# Reading a minibinder interface on RecX

A glycine sits near the end of a helix in RecX, a regulatory protein from a Clostridia bacterium. With no side chain, it leaves the backbone open to approach, between a hydrophobic patch of leucines and tyrosines and a run of positively charged residues. We follow a 63-residue minibinder against this site, making each variant from the best design so far, the current lead. Every structure here, and every gain, loss or tie in binding, is computed rather than measured.

Target sequence, possibly a single domain of the protein: MTELNKKALSYALTLLGRKRYAKNQLEQKLRNRGFPEEDVKAVILYCEERNYLNDGEFARFWIEDRIRFKPMGRRRLRSELLQQGIREEIINQVLDELLPEEQELLLAKNAVRAKLTKLQSQGVNQYKLFNFLLRRGFSPEIIRRSIYELGIDFSEVNQT

Starting binder: MKYYFKFMSDDTKEFAKAFLENLKENGGDVKKALRFYGNNPAFRLAAIAAIELYEEEKEEKKR

The two are predicted to dock like this:
Amino acid sequence: MTELNKKALSYALTLLGRKRYAKNQLEQKLRNRGFPEEDVKAVILYCEERNYLNDGEFARFWIEDRIRFKPMGRRRLRSELLQQGIREEIINQVLDELLPEEQELLLAKNAVRAKLTKLQSQGVNQYKLFNFLLRRGFSPEIIRRSIYELGIDFSEVNQT
Amino acid sequence: MKYYFKFMSDDTKEFAKAFLENLKENGGDVKKALRFYGNNPAFRLAAIAAIELYEEEKEEKKR
């Protein structure tokens, strides 16, 4: 490995101090700035060795931050993290840590409660609720279980 | 404050400069400006230095 490019390192550290980056995002920023691939790889390794850059931590923060605003399921969180360039094995490890089945179920129940409150004046049927939760990234199994355990009765729409 | 800066690594100084800019952009709101950096000691030391620098700049502008 050749001498570490000080300009590339300084740029990377400035970026990392302004916000959290995934590895692939920082690599792209360095490439777009015009640094040679050798320098990009060296700076990335330097940052990883010092834990300035950590995709597991990025994924953990992403999940926690997204869930704070609204309940989301594993499928959508996985899709979003893939778009950020996080490797699937890291995503699965962090999702298993933060959103095991019972925790995902709790989020689904919260999403069900919130959606029913919003739909009071618009009419509610099982199809609308189910599709909403699918778009939020909950699996069909989690959705069905959340509705069942909440004891929700679709009497006015049970005819179908 | 200034003692922290002299003992900080070059990496930590770079982080402190960036954290100071985050604070300025967020009106000094530490929780908003410096969120999610984890337990990395360099980030924590840089955050302390940046907060002190931000407060010093506020005091100097009162003059």

The glycine is target G17. In the starting model, binder helix 2 lies across it: D11 hydrogen-bonds to target Y46 and Y52, F15 rests on the hydrophobic patch, F19 covers G17, and E25 forms a salt bridge with target R18. From binder helix 3, F36 and Y37 reach the target loop holding K19 and R20, while F43 in helix 4 leans on target Y52.

## Target G17 and the hydrophobic patch

When F15W/F19E/N22R/Y37W is introduced into the starting design, predicted binding is greatly weakened. Originally, binder F15 lies against target L13, L16 and Y52, F19 touches G17, and N22 and Y37 hydrogen-bond to the backbone from G17 to K19. The variant docks differently, and none of the new residues keeps a lasting contact. Larger rings may crowd the site and arginine may be repelled by target R18, but the mutations cannot be judged separately.

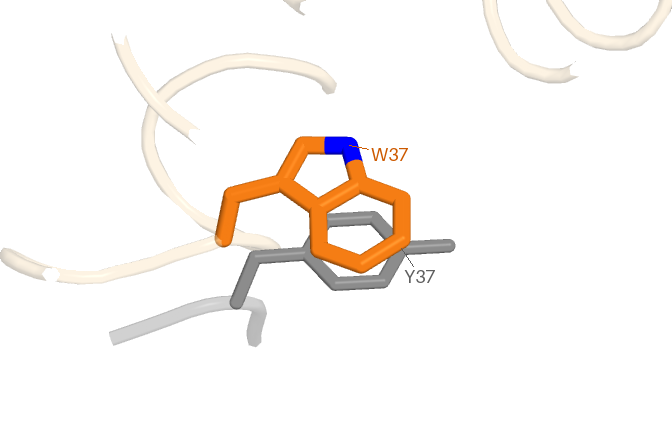
Y37W, with the old binder laid onto the new pose and no target residue near enough to draw; close-ups show the old side chain in gray, the new in orange and target residues in blue. These views use one predicted model apiece and draw its polar contacts as dashes; the description keeps to bonds found in a majority of the models.

The F15M variant looks like a worse binder than the current lead in the prediction. Methionine still reaches target L13 and Y52, but trades L16 for G17. Further along helix 2, binder N22 loses hydrogen bonds to target G17 and R18, while E14 gains one to target S10. A slim, flexible side chain probably fills the patch less well than the ring, letting the helix shift.

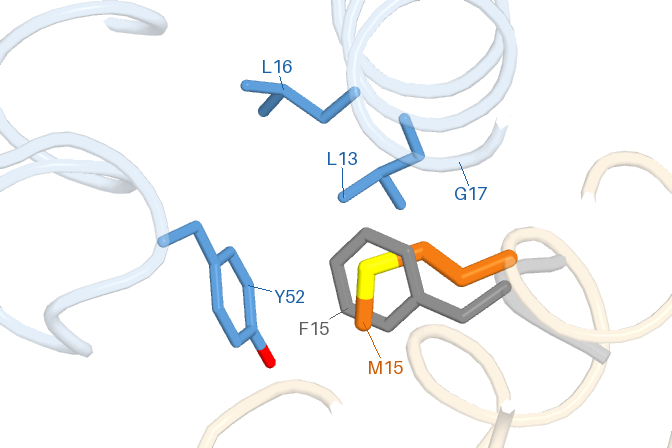
F15M beside target L13, L16, G17 and Y52.

Swap in F19V and the binder is predicted to end up far weaker, with no reliable docking arrangement. Binder F19 touches only target G17, but a glycine offers a flat surface that suits an aromatic ring. Valine is shorter, and its branching near the backbone is less favorable in a helix. The loss could therefore reflect poorer coverage of G17, a less stable binder, or both.

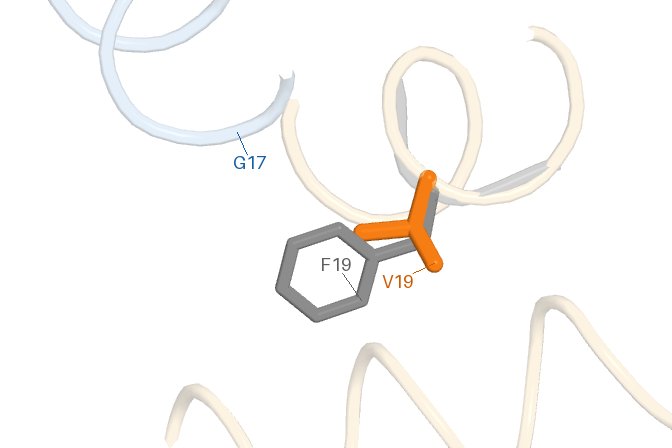
F19V near target G17, with the variant laid onto the earlier design's pose.

Once E14K/F15L/A18G/F36Q is in the sequence, predicted affinity is higher, and this variant becomes the current lead. Binder K14 adds target S10 to the existing contact with L13, and L15 keeps the phenylalanine's partners, L13, L16 and Y52. Binder A18 sat against target G17 and R18, whereas the glycine replacing it only grazes them. Binder Q36 retains the backbone hydrogen bond to target R20 and the contact with F61, but rests on K19 instead of R20.

Elsewhere, binder F19 gains a backbone-to-backbone hydrogen bond with target G17 and Y37 bonds to R20 through its backbone, although N22 and N40 give up hydrogen bonds. Removing the alanine's methyl group may let the helices sit closer, but no single mutation can take the credit.

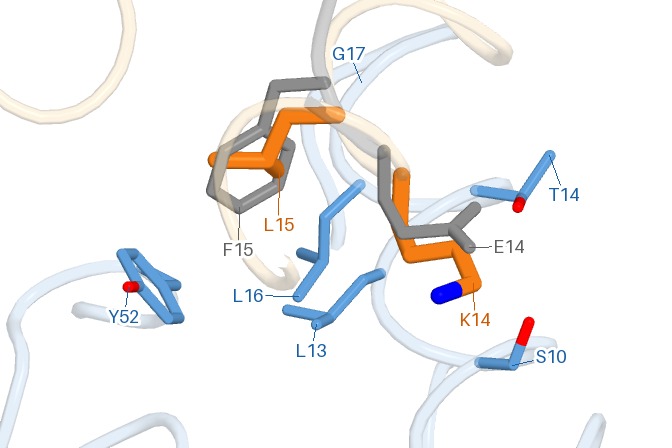
F15L and E14K with target S10, L13, T14, L16, G17 and Y52.

## Across the site, from target Y52 to R20

Introduced into the current lead, D11N/F19I/Q36D/F43Y gives a predicted affinity that is severely compromised. Binder D11 had hydrogen-bonded to target Y46 and Y52 and formed a salt bridge with R50, which neutral asparagine cannot do. Binder F19 had held target G17, Q36 the K19–R20 loop, and F43 both L16 and Y52. None of the replacements stays in contact, and with so many supports changed together, the cause is unresolved.

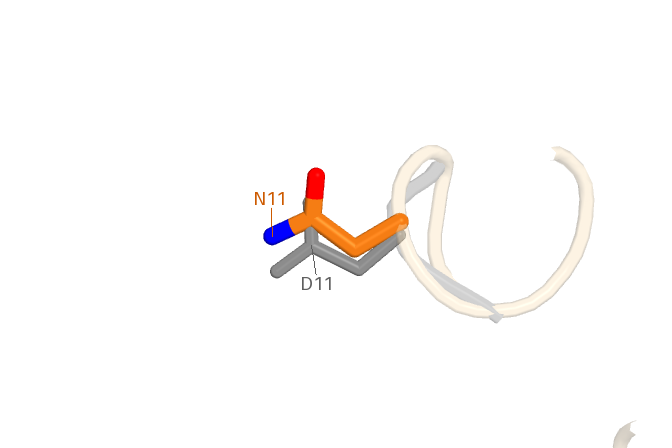
D11N, with the old binder laid onto the new pose and no target residue close enough to show.

For the L15A/F19M/Q36W/F43L variant, the computed strength of binding shrinks sharply, and the model finds no dependable way to dock it. Binder L15 and F43 had shared target L16 and Y52, so making both smaller plausibly leaves that patch poorly covered. The ring beside target G17 also goes, and a bulky tryptophan replaces the glutamine against target K19 and F61. Any of these could contribute.

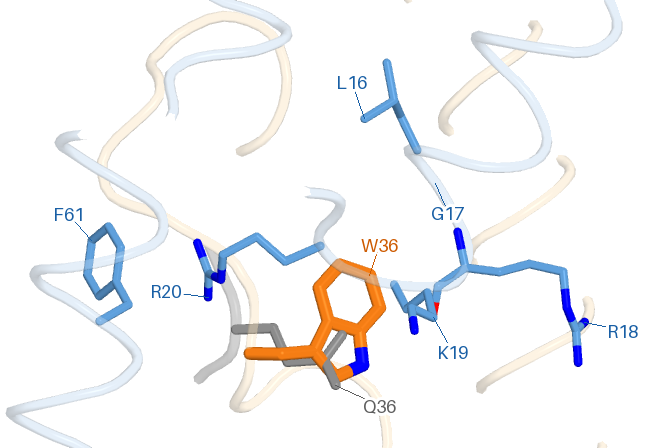
Q36W with target L16, G17, R18, K19, R20 and F61.

When L15Y/G18F/E21K/E25I is introduced, modelled binding is much weakened. The binder moves to a different position, where none of these residues holds a contact. Tyrosine brings a hydroxyl to the patch that binder L15 occupied, and phenylalanine needs room where binder G18 skimmed target T14, G17 and R18. Binder E21 and E25 also lose their negative charge near target R18, ending E25's salt bridge. Crowding is a reasonable suspect, though it is not isolated here.

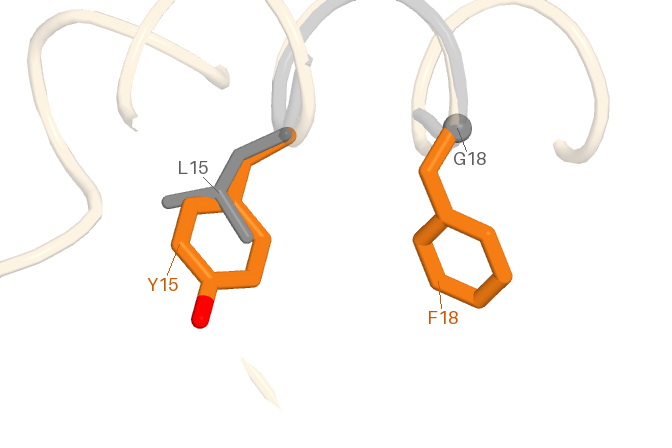
L15Y and G18F, with the old binder laid onto the new pose and no target residue within drawing range.

## Along the target helix and its adjoining loop

The K17Q variant looks, in the model, like neither a better nor a worse binder than the current lead. Lysine and glutamine both just brush target T14, so the charge at binder position 17 seems to matter little. Binder Q36 also slips away from target F61 at no evident cost.

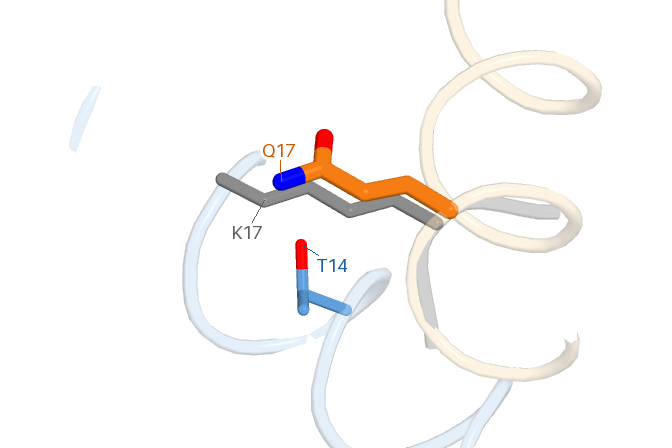
K17Q next to target T14.

Swap in K14N/L20K/Q36E/Y37L and the design is expected to bind much like the current lead. Binder N14 keeps the contacts with target S10 and L13 and adds a hydrogen bond to S10, while position 20 stays off the interface. Binder E36 retains target K19 and a backbone bond to R20 but lets go of F61.

Binder L37 keeps its own backbone bond to target R20 and now touches G17 instead of K19, but it cannot make the tyrosine's hydrogen bonds to the backbone of L16, G17 and K19. Either those bonds are worth little or the other mutations offset their loss.

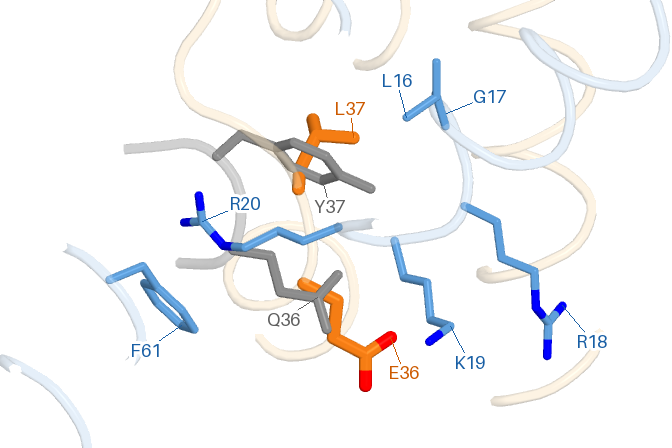
Y37L and Q36E with target L16, G17, R18, K19, R20 and F61.

Once E25L is in the sequence, predicted affinity is essentially unchanged. The salt bridge to target R18 disappears, and leucine finds no partner. Exposed ion pairs often add little because water solvates the separated charges well, which may be the case here.

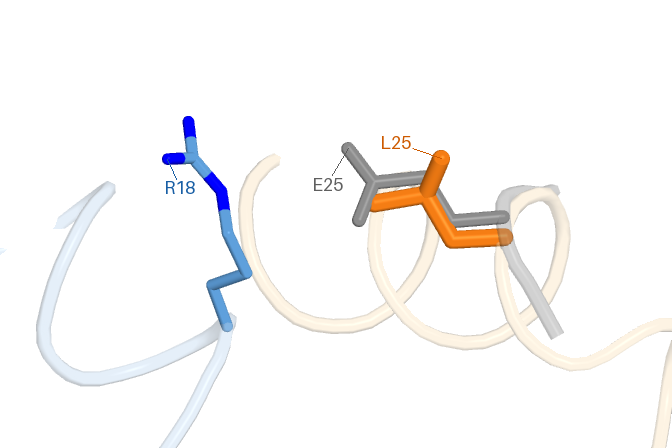
E25L near target R18.

Introduced into the binder, K17S gives a computed affinity that is conserved. Serine grazes target T14 as lysine did, and binder Q36 again loses target F61. Taken with K17Q, this suggests that neither length nor charge matters much at this position.

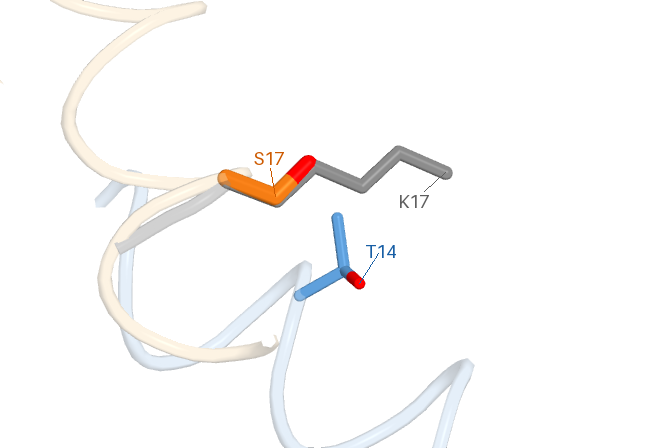
K17S beside target T14.

For the L15R variant, the predicted strength of binding shrinks drastically. Arginine still lies against target L13 and Y52 and even hydrogen-bonds to Y52, but it loses L16, as methionine did. It also puts a charge on a hydrophobic surface, and the new hydrogen bond is unlikely to repay the cost of stripping water from that charge.

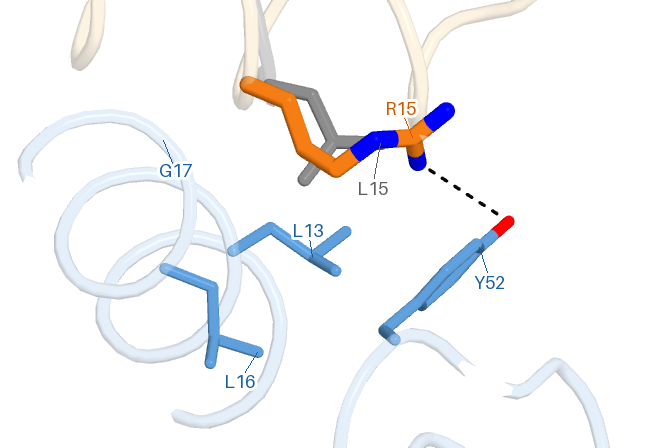
L15R among target L13, L16, G17 and Y52.

## The binder's loops and the rim of the site

When G38R is introduced, predicted binding is left about the same. Binder G38, in a loop, had only a glancing contact with target R20, and the arginine now places a like charge nearby. Flexible side chains in water may be able to accommodate that repulsion.

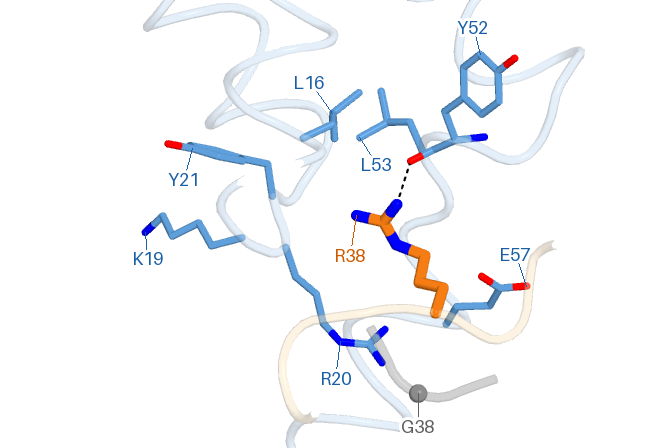
G38R, with the old binder laid onto the new pose, near target L16, K19, R20, Y21, Y52, L53 and E57.

The K14R variant looks like neither a stronger nor a weaker binder in the prediction. Arginine keeps lysine's contacts with target S10 and L13 and adds a hydrogen bond to S10. Meanwhile, binder Y37 gains a contact with target G17 and Q36 loses F61. As in the variant containing N14, bonding to S10 brings no visible benefit, perhaps because it merely replaces a bond to water.

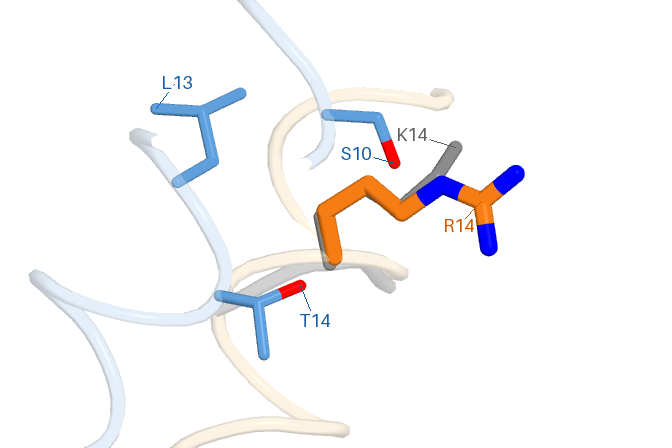
K14R with target S10, L13 and T14.

Swap in Y37A and the binder is predicted to end up stronger, making this the current lead. The tyrosine had rested on target K19, hydrogen-bonded to the backbone of L16, G17 and K19, and bonded to R20 through its own backbone. Alanine merely brushes R20, and binder Q36 and A42 lose their contacts with target F61 and Y52, respectively. These losses do not explain the gain. One possibility is that removing the ring relieves crowding, since binder Q36 hydrogen-bonds to the target's G17 backbone in a model of the resulting design.

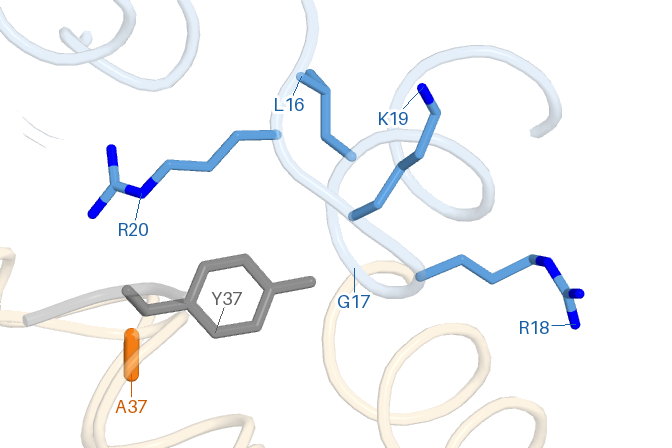
Y37A with target L16, G17, R18, K19 and R20.

Once R63Q is in the sequence, affinity is expected to be unchanged. This is the binder's C-terminal residue, and neither arginine nor glutamine has a persistent contact with the target.

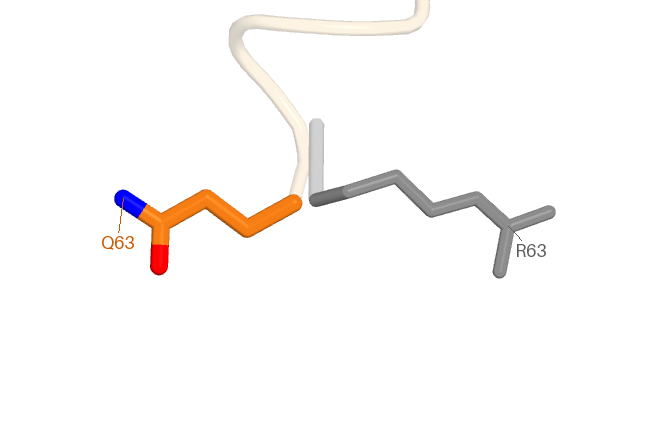
R63Q, with no target residue close enough to draw.

## What this surface asks of a binder

The best design overall carries E14K/F15L/A18G/F36Q/Y37A. It is predicted to bind far better than the starting design, and its interface is modelled with confidence.

Final binder: MKYYFKFMSDDTKKLAKGFLENLKENGGDVKKALRQAGNNPAFRLAAIAAIELYEEEKEEKKR

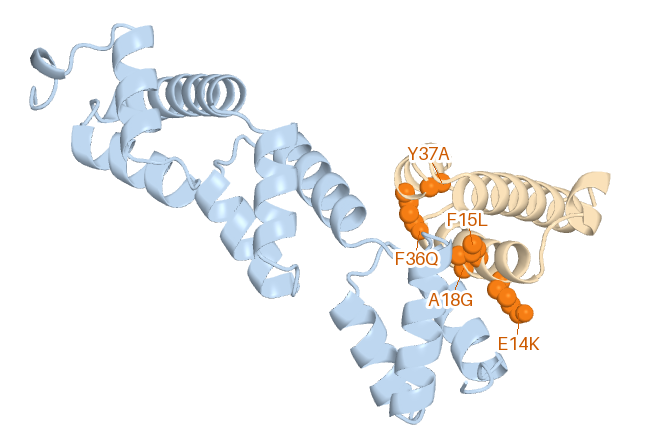
The whole final complex, with the target in pale blue, the binder in pale orange and side chains that differ from the start as orange spheres.

The predictions favor a hydrophobic residue at binder position 15 that reaches both target L13 and L16, as leucine and phenylalanine do, and they disfavor methionine and arginine. They favor keeping F19 against target G17, since every variant replacing it fares far worse, although only valine is tested alone. Alanine is preferred over tyrosine at binder position 37, and glycine at 18 and glutamine at 36 are supported as part of a group.

The modelled interface also rests on binder D11, hydrogen-bonded to target Y46 and Y52, and on F43 against Y52. Neither is tested alone, so keeping both is the cautious choice. Binder positions 14, 17, 25 and 38 accept the substitutions tried, and adding a hydrogen bond or removing a salt bridge at this rim changes little. Overall, the predictions favor a close, nonpolar fit over target L13, L16 and G17, with hydrogen bonds to the exposed backbone, no charge pushed into the hydrophobic patch and no unnecessary bulk beside the target loop.